# Antibody substitutions against a DUF488 domain-containing protein

Target, a DUF488 domain-containing protein: MFKIKRVYDTPSKDDGFRVLVDRIWPRGLSKETARIDLWLREIAPSAGLRKWFGHDPAKWPTFKTRYEKELDSKSALIEELLTLEKNYGIVTLVYGARDTEHNNAVVLKEYLETRKKGRSLNNCSSH

Starting antibody Fv: VH: QVQLQQSGTELMRPGASVKISCKAFGYNLRSEDINWMKQRPGQGLDWIGYIQLFIGYTTNNRKFKGKATLTVDRSSSTAYMELSSLTSEDSAVYYCARADEDGGEGLYWGQGTLVTVSA VL: DIVLTQSPTYLAVSLGQRATISCRASESVLDYDDNELHWYQQKPGQPPKLLIYRADNLKSGIPARFSGSGSRTDFTLTINPVETDDVATYYCQQDYSTVITFGSGTKLEIK

In silico complex, binder last:
């Protein structure tokens, strides 16, 4: 199961394995207080894409499409996240953005769920 | 207390290989990346690459592809860098580094490992 | 790769005076509100030590006479007043891009 959670929200045992998916470490949080199990900075949107997006909700549909395209070239990291979910049961993608609906973790979670579902359909359709 | 401990000085011949270690200490080492840097005498700093200590994922500078191989031993929280086909150009101090705990992705550096390659 | 150009290469300053070191990036390192540009001090035989992170944040334990300023492509490290303990080489570094790069360094001396 993949979940998302803002890094500034209190960590919970229900979070399972906590993966920070931002390029930048959250301001004002030590590694001890953030309770991050894995910082996967290389899965984050590119610097150019982040600069262009600038947290502008009007750009959200294009941001989503462009970030999904970037993820297509990061299959090794996607497979690592799918393996973590298999091994730990719950993986929480942790992010810093204030906008809880229009951020990279939302896109990444949807991307991972689609890849996980596609793997299940392929297995079921084998003859 | 020491946060990174590197292996000692290496005196090597051309054509040989050398493996340098970097042991990480502290809280929650599974969240750590180890970066590697090269510094030749009187010259600046070159980033070699990094390795994620838990999953072993690596990113290398293209300048060091085929020269430097990064690995990790998860049980000992030790990162390794192997330099192959050594030449005099590989004579340098090699540093490992991790994100500084309260330095906003600024680096905390190990003490350095001197590698000398001579005939 | 983002090229960081430091100036001057060598800087001689009298005790008690101000030292100013420049770092220019070949492209902007501003990510949202943060400039991904850091400053280090390196003394002979020692590893680099973090002084300033994200352009203008003083690392805990570093004397307040060190300060950083600038944004996007143009950055400055200021030491005021200069003390004998400041004799060292200073580097800027960016991690805005995946490939980490360093400035060529500025060697500070007391004249």
């Amino acid at each position: 199961m993949f979940k998302i959670k803002r890094v500034y929200d209190t960590p919970s045992k229900d979070d399972g394995f906590r993966v920070l998916v931002d390029r930048i470490w959250p301001r004002g949080l030590s590694k001890e207080t953030a309770r991050i199990d894995l910082w996967l900075r290389e899965i984050a949107p590119s610097a150019g894409l982040r600069k262009w997006f600038g947290h502008d909700p009007a750009k959200w549909p294009t941001f989503k499409t462009r970030y999904e395209k970037e993820l297509d070239s990061k299959s090794a990291l996607i497979e690592e996240l799918l393996t973590l979910e298999k091994n730990y049961g719950i993986v929480t993608l942790v992010y810093g953005a204030r906008d809880t609906e229009h951020n990279n973790a939302v896109v990444l979670k949807e991307y991972l769920e689609t890849r996980k579902k596609g793997r299940s359909l392929n297995n079921c359709s084998s003859h | 207390q020491v946060q990174l401990q590197q292996s000692g000085t290496e005196l090597m011949r051309p054509g040989a290989s050398v493996k340098i270690s970097c042991k990480a200490f502290g809280y929650n080492l599974r969240s750590e990346d180890i970066n590697w840097m090269k510094q030749r005498p009187g010259q600046g700093l070159d980033w070699i690459g990094y390795i994620q200590l838990f999953i072993g994922y690596t990113t290398n500078n293209r300048k060091f592809k085929g020269k430097a191989t990064l690995t990790v031993d998860r049980s000992s929280s030790t990162a390794y860098m192997e330099l192959s086909s050594l030449t005099s150009e590989d004579s340098a101090v090699y540093y490992c580094a991790r994100a500084d705990e309260d330095g906003g992705e600024g680096l905390y550096w190990g003490q350095g490992t001197l590698v000398t390659v001579s005939a | 790769d983002i090229v960081l150009t430091q100036s001057p290469t060598y800087l001689a300053v009298s005790l008690g005076q101000r030292a100013t070191i420049s770092c220019r990036a070949s492209e902007s390192v501003l990510d949202y509100d943060d400039n991904e540009l850091h400053w280090y001090q390196q003394k002979p035989g020692q590893p680099p030590k973090l002084l300033i992170y994200r352009a203008d944040n003083l690392k805990s334990g570093i004397p307040a006479r060190f300060s950083g300023s600038g944004s996007r492509t143009d950055f400055t490290l200021t030491i005021n007043p200069v003390e004998t303990d400041d004799v060292a080489t200073y580097y800027c570094q960016q991690d805005y891009s995946t490939v980490i790069t360093f400035g060529s360094g500025t060697k500070l001396e007391i004249k």

The heavy chain meets target Phe17, Lys31, Leu38, Trp39, Glu42 and Leu77. The light chain faces target Ile24 and a basic stretch of surface formed by Arg23, Arg27, Arg41 and Arg50. Numbering is sequential along each chain, with no antibody scheme applied.

All structures and binding effects here come from computation, not experiment. Each design is built on, and compared with, the best so far, called the working design.

## Heavy-chain Gln52→Asn + light-chain Tyr96→His

Gln52 rests against target Leu38, while Tyr96 lies against target Ala47 and hydrogen-bonds to its backbone. The pair is predicted to bind more tightly and becomes the working design.

Asn52 only grazes target Leu38 and Trp39, and His96 stays against Ala47 without the hydrogen bond. These lighter contacts do not explain the gain.

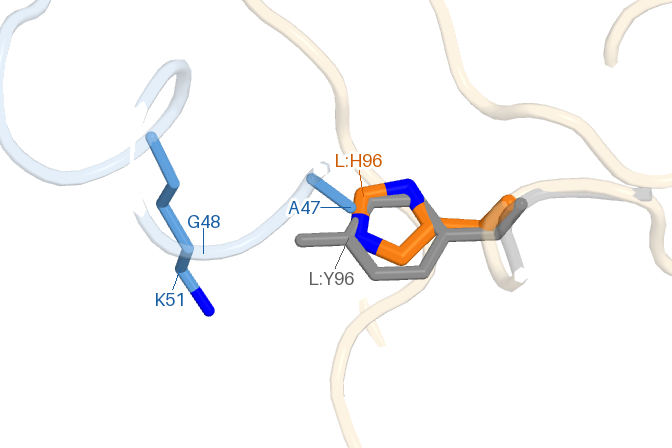
Light-chain Tyr96→His near target Ala47, Gly48 and Lys51, with the old side chain gray, the new one orange and target residues blue. Throughout, dashed lines are the polar contacts of just the one model drawn; some don't hold up in repeat predictions, and the text doesn't count them.

## Light-chain Asp31→Leu + Tyr32→Leu

Asp31 touches target Ile24 and forms a salt bridge with Arg50. Tyr32 covers target Arg50, Gly54 and His55. With both replaced, the antibody is predicted to bind far more weakly, and the substitutions are dropped.

The model cannot place this design reliably, so its contacts are unknown. Removing a charge partner and an aromatic ring together plausibly undermines this loop's hold.

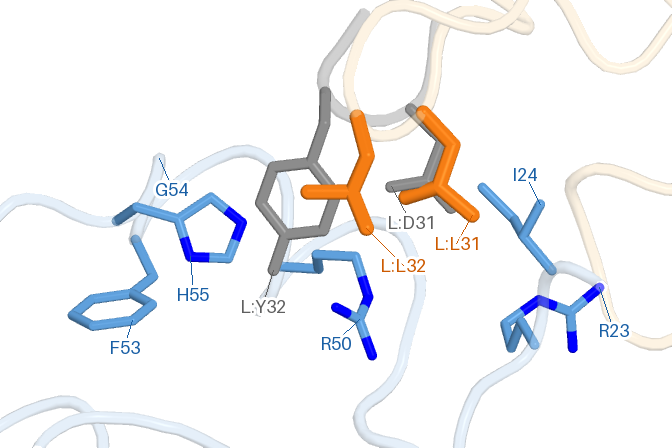
Light-chain Asp31→Leu + Tyr32→Leu near target Arg23, Ile24, Arg50, Gly54 and His55.

## Light-chain Asp33→Glu + Asp95→Pro

Asp33 brushes target Arg27, and Asp95 brushes target Arg23. Predicted binding is essentially unchanged, so the working design stays.

Glu33 and Pro95 make the same faint contacts, suggesting that neither position contributes much in this design.

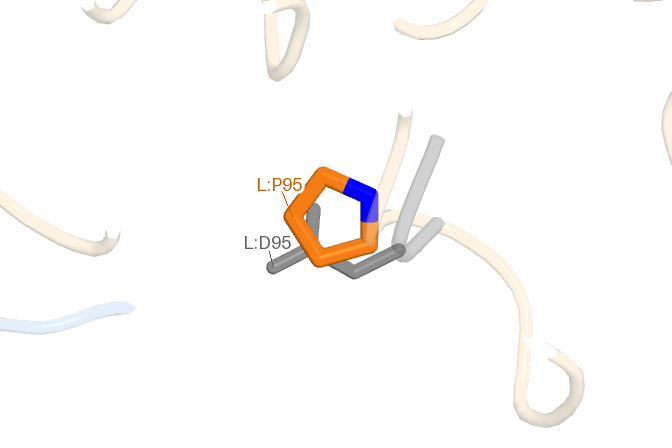
Light-chain Asp95→Pro, with no target residue near enough to draw.

## Heavy-chain Tyr57→Phe + light-chain Asp95→Asn

Tyr57 lies against target Glu42 and Leu77, and Asp95 just reaches target Arg23. This design is predicted to bind more weakly and is set aside.

Phe57 keeps the same neighbors, and Asn95 makes a backbone hydrogen bond with Arg23. The missing hydroxyl or charge might matter, but the contacts show no clear cause.

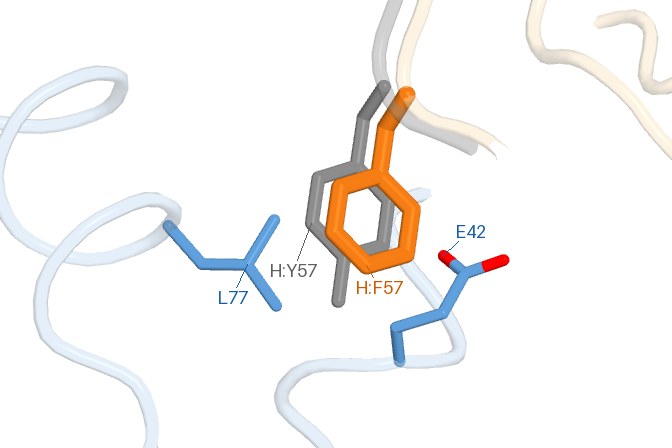
Heavy-chain Tyr57→Phe beside target Glu42 and Leu77.

## Heavy-chain Tyr27→Arg + light-chain Arg54→Ser

Tyr27 touches target Glu32. Arg54 hydrogen-bonds to the backbone of target Trp25, though it sits near the like charge of target Arg27. The result is predicted to bind more weakly, and neither substitution is kept.

Neither new residue holds a steady contact with the target. Any relief from charge repulsion apparently fails to make up for the lost interactions.

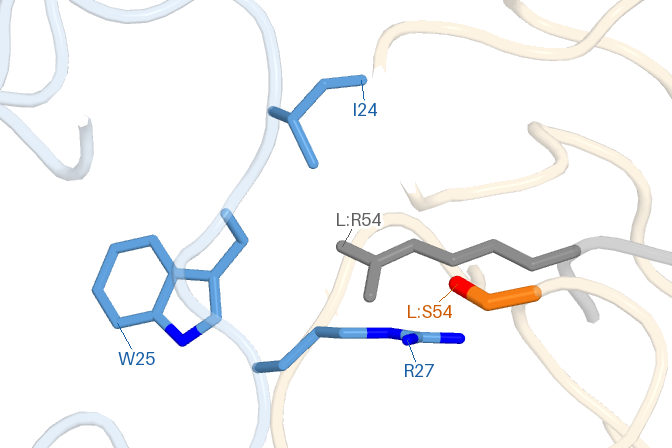
Light-chain Arg54→Ser near target Ile24, Trp25 and Arg27.

## Light-chain Asp31→Trp + Glu36→His

Both original residues touch target Ile24, and Asp31 also pairs with target Arg50. The substituted antibody is predicted to bind more weakly, leaving the working design in place.

Trp31 lies against Ile24 and Arg50, and His36 still touches Ile24, but the salt bridge is gone. Removing two acids beside a basic surface may cost more than the rings return.

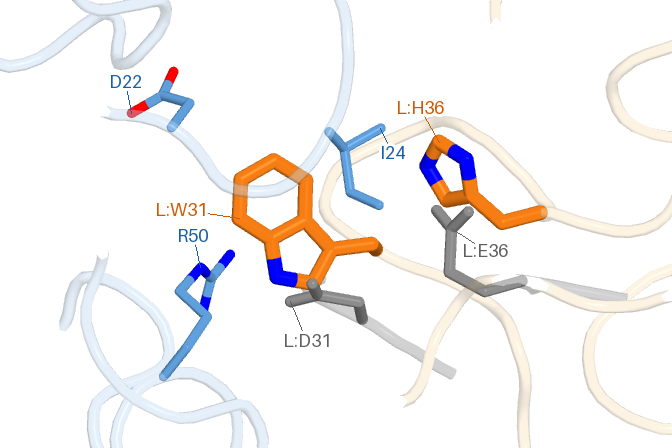
Light-chain Asp31→Trp + Glu36→His near target Asp22, Ile24 and Arg50.

## Heavy-chain Asp33→Tyr + Gly104→Met

Asp33 skims target Trp39 and Arg41, while Gly104 has no stable contact. Together the substitutions are predicted to make the antibody bind more tightly, and both carry forward.

Tyr33 fits against target Trp39, Arg41 and Glu42, hydrogen-bonding to Glu42 and to the backbone of the other two. Met104 reaches target Trp25 and Trp39, whose rings suit a flexible, nonpolar side chain. Both probably fill underused space, though their shares cannot be separated.

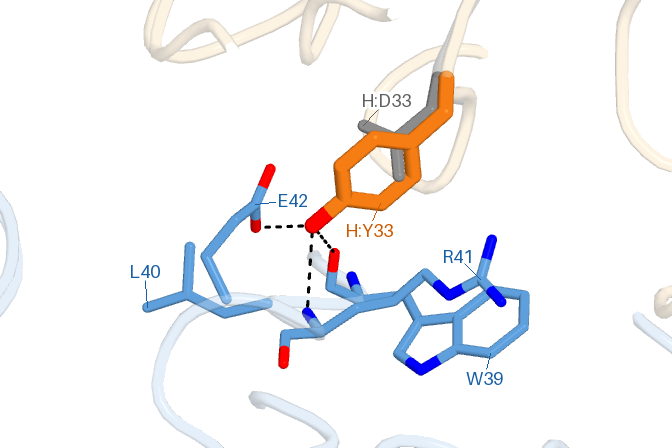
Heavy-chain Asp33→Tyr beside target Trp39, Leu40, Arg41 and Glu42.

## Heavy-chain Asn28→Gln + light-chain Tyr32→Leu

Asn28 makes a backbone hydrogen bond with target Lys31 and also bonds to the backbone of target Ile36. Tyr32 covers target Gly54 and His55, hydrogen-bonding to the latter. This pair is predicted to bind more weakly and is discarded.

Gln28 loses steady contact, and Leu32 only grazes His55. The longer amide may not fit the backbone geometry, while leucine offers neither a flat ring nor a hydroxyl.

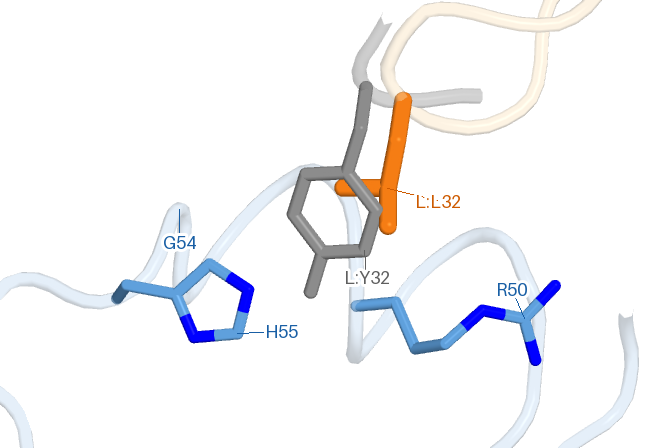
Light-chain Tyr32→Leu near target Arg50, Gly54 and His55.

## Heavy-chain Tyr50→His + light-chain Glu36→Val + Thr98→Asp

Tyr50 leans on target Glu42, Glu36 touches target Ile24, and Thr98 has no lasting contact. The combination is predicted to bind more tightly and becomes the working design.

His50 hydrogen-bonds to Glu42, as heavy-chain Thr59 now does too. Val36 gives Ile24 a nonpolar neighbor, and Asp98 brings a negative charge to the edge of target Arg23. Each is a plausible contributor. The acid at light-chain 36 seems dispensable, which points toward position 31, or histidine's fit, in the earlier Trp31/His36 loss.

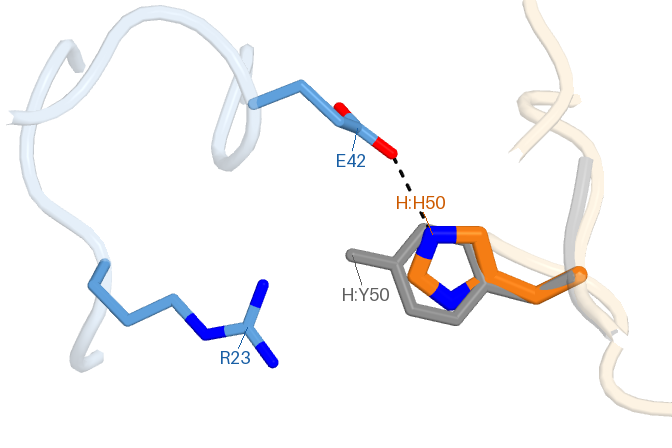
Heavy-chain Tyr50→His near target Arg23 and Glu42.

## Light-chain Tyr32→Val + Asp95→Gln

Tyr32 covers target Arg50, Gly54 and His55, and Asp95 now forms salt bridges with target Arg23 and Arg41. With these substitutions the antibody is predicted to bind more weakly, so neither stays.

Val32 scarcely reaches Arg50 and His55, and Gln95 touches Arg41 without a charge pair. Every design lacking Tyr32 has fallen back, suggesting its ring matters, although it is never changed alone.

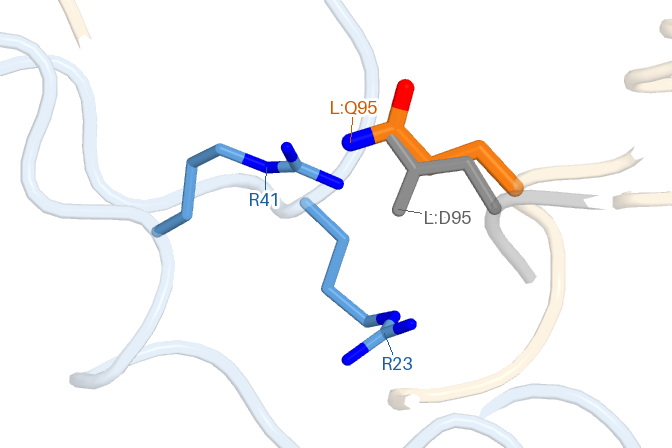
Light-chain Asp95→Gln near target Arg23 and Arg41.

## Heavy-chain Arg98→Asn + light-chain Asp95→Asn

Heavy-chain Arg98 sits near the like charge of target Lys31, while Asp95 bridges target Arg23 and Arg41. Predicted binding holds about level, and the working design is retained.

Asn98 has no steady contact, and Asn95 hydrogen-bonds to Arg41. Reduced repulsion could offset the lost salt bridges, or both effects could be small. The latter would fit the earlier result with Pro95.

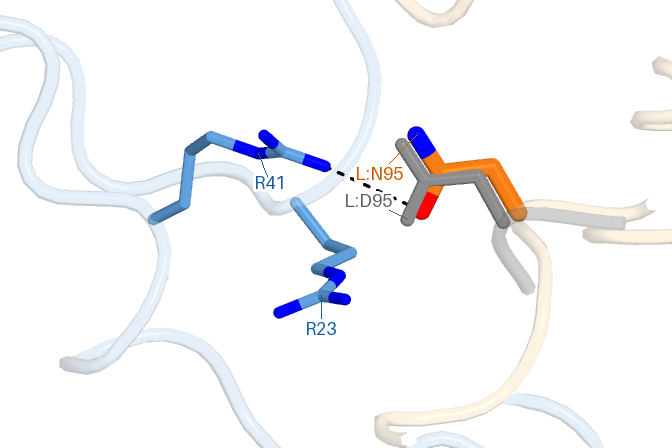
Light-chain Asp95→Asn near target Arg23 and Arg41.

## Heavy-chain Ser31→Ile + light-chain Val99→Pro

Ser31 lightly touches target Lys31, Ile36, Asp37 and Trp39. Val99 makes no consistent contact. This design is predicted to bind more tightly, and both substitutions are kept.

Ile31 nestles among target Trp25, Lys31, Ile36, Asp37, Leu38 and Trp39, probably filling a largely nonpolar hollow that serine leaves open. Pro99 makes no steady contact either, but an indirect effect on loop shape cannot be excluded.

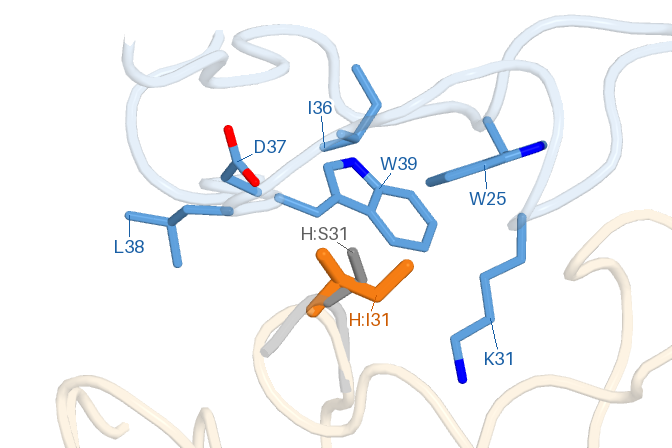
Heavy-chain Ser31→Ile among target Trp25, Lys31, Ile36, Asp37, Leu38 and Trp39.

## Heavy-chain Ile31→Phe + light-chain Asp31→Gln + Asp95→Tyr

Ile31 occupies that hollow, Asp31 pairs with target Arg50, and Asp95 pairs with target Arg23 and Arg41. The three together are predicted to bind more weakly and are not adopted.

Phe31 loses touch with target Ile36 and Asp37, and nearby heavy-chain Tyr27 and Asn28 lose hydrogen bonds, so the ring may be too bulky. Gln31 and Tyr95 hydrogen-bond to their arginine neighbors but cannot form salt bridges, which could also explain the loss.

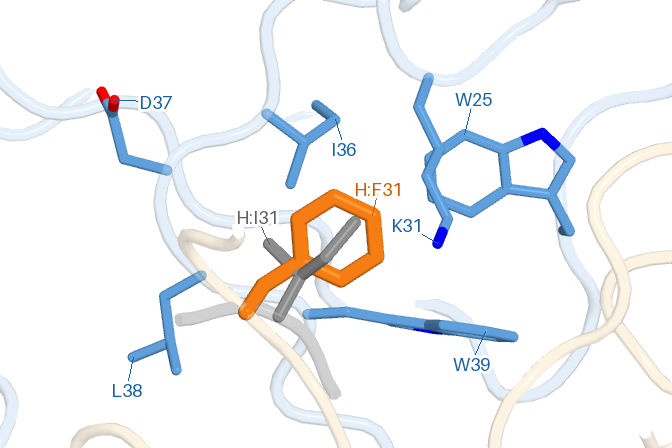
Heavy-chain Ile31→Phe among target Trp25, Lys31, Ile36, Asp37, Leu38 and Trp39.

## Light-chain Asp31→Glu + Asp33→Glu

Asp31 forms a salt bridge with target Arg50, and Asp33 now forms one with target Arg98. The prediction shows no appreciable change in binding, so the aspartates stay.

Both glutamates preserve those bridges, and Glu31 also touches target Ile24. Side-chain length seems flexible here when the charge is retained.

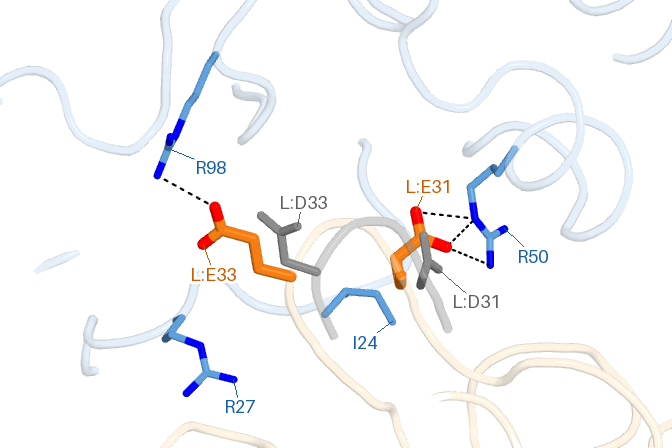
Light-chain Asp31→Glu + Asp33→Glu near target Ile24, Arg27, Arg50 and Arg98.

## Light-chain Asp31→Gln + Ser97→Pro

Asp31 pairs with target Arg50, while Ser97 grazes target Arg23 and Ala47. This variant is predicted to bind more weakly and is left behind.

Gln31 trades the salt bridge for a hydrogen bond. Since similarly sized glutamate is tolerated, charge is a likely factor. Pro97 may also distort its loop, as light-chain Asp95 and His96 lose their backbone hydrogen bonds with Arg23.

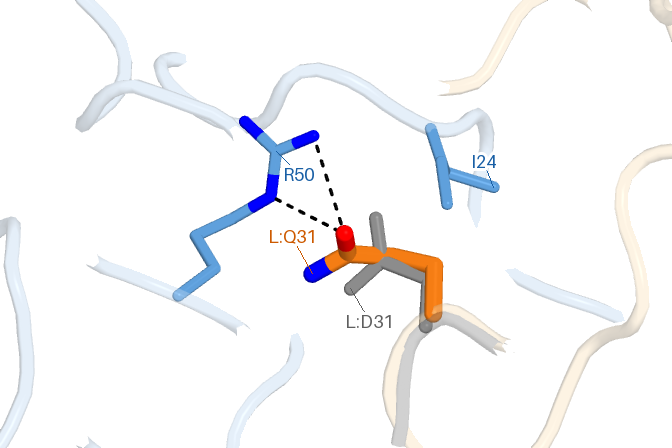
Light-chain Asp31→Gln beside target Ile24 and Arg50.

## The final design and what the target wants

The best design overall is the one that adds Ser31→Ile + Val99→Pro. In full, it carries heavy-chain Ser31→Ile + Asp33→Tyr + Tyr50→His + Gln52→Asn + Gly104→Met and light-chain Glu36→Val + Tyr96→His + Thr98→Asp + Val99→Pro. It is predicted to bind far more tightly than the start, with a confidently modelled interface.

Final sequences: VH: QVQLQQSGTELMRPGASVKISCKAFGYNLRIEYINWMKQRPGQGLDWIGHINLFIGYTTNNRKFKGKATLTVDRSSSTAYMELSSLTSEDSAVYYCARADEDGMEGLYWGQGTLVTVSA VL: DIVLTQSPTYLAVSLGQRATISCRASESVLDYDDNVLHWYQQKPGQPPKLLIYRADNLKSGIPARFSGSGSRTDFTLTINPVETDDVATYYCQQDHSDPITFGSGTKLEIK

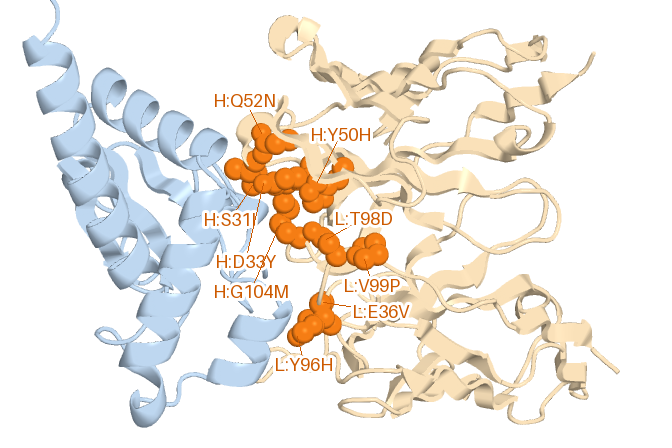
The final complex, with the target pale blue, the antibody pale orange and side chains that differ from the start as orange spheres.

On the heavy chain, the predictions favor nonpolar side chains around target Trp25 and Trp39, namely Ile31 and Met104. They favor hydrogen-bond donors facing target Glu42, supplied by Tyr33 and His50, and retaining Asn28 beside the target Ile36 backbone.

On the light chain, they favor an acid at 31 for target Arg50, Tyr32 over target Gly54 and His55, and Val36 against target Ile24. Asp33, Asp95 and Asp98 complement the target's arginines, although position 95 tolerates some neutral replacements.

Because the substitutions come in groups, these preferences remain inferences. The predictions argue most consistently against neutralizing light-chain Asp31 or replacing light-chain Tyr32 with an aliphatic residue, and more tentatively against phenylalanine at heavy-chain 31 or proline at light-chain 97.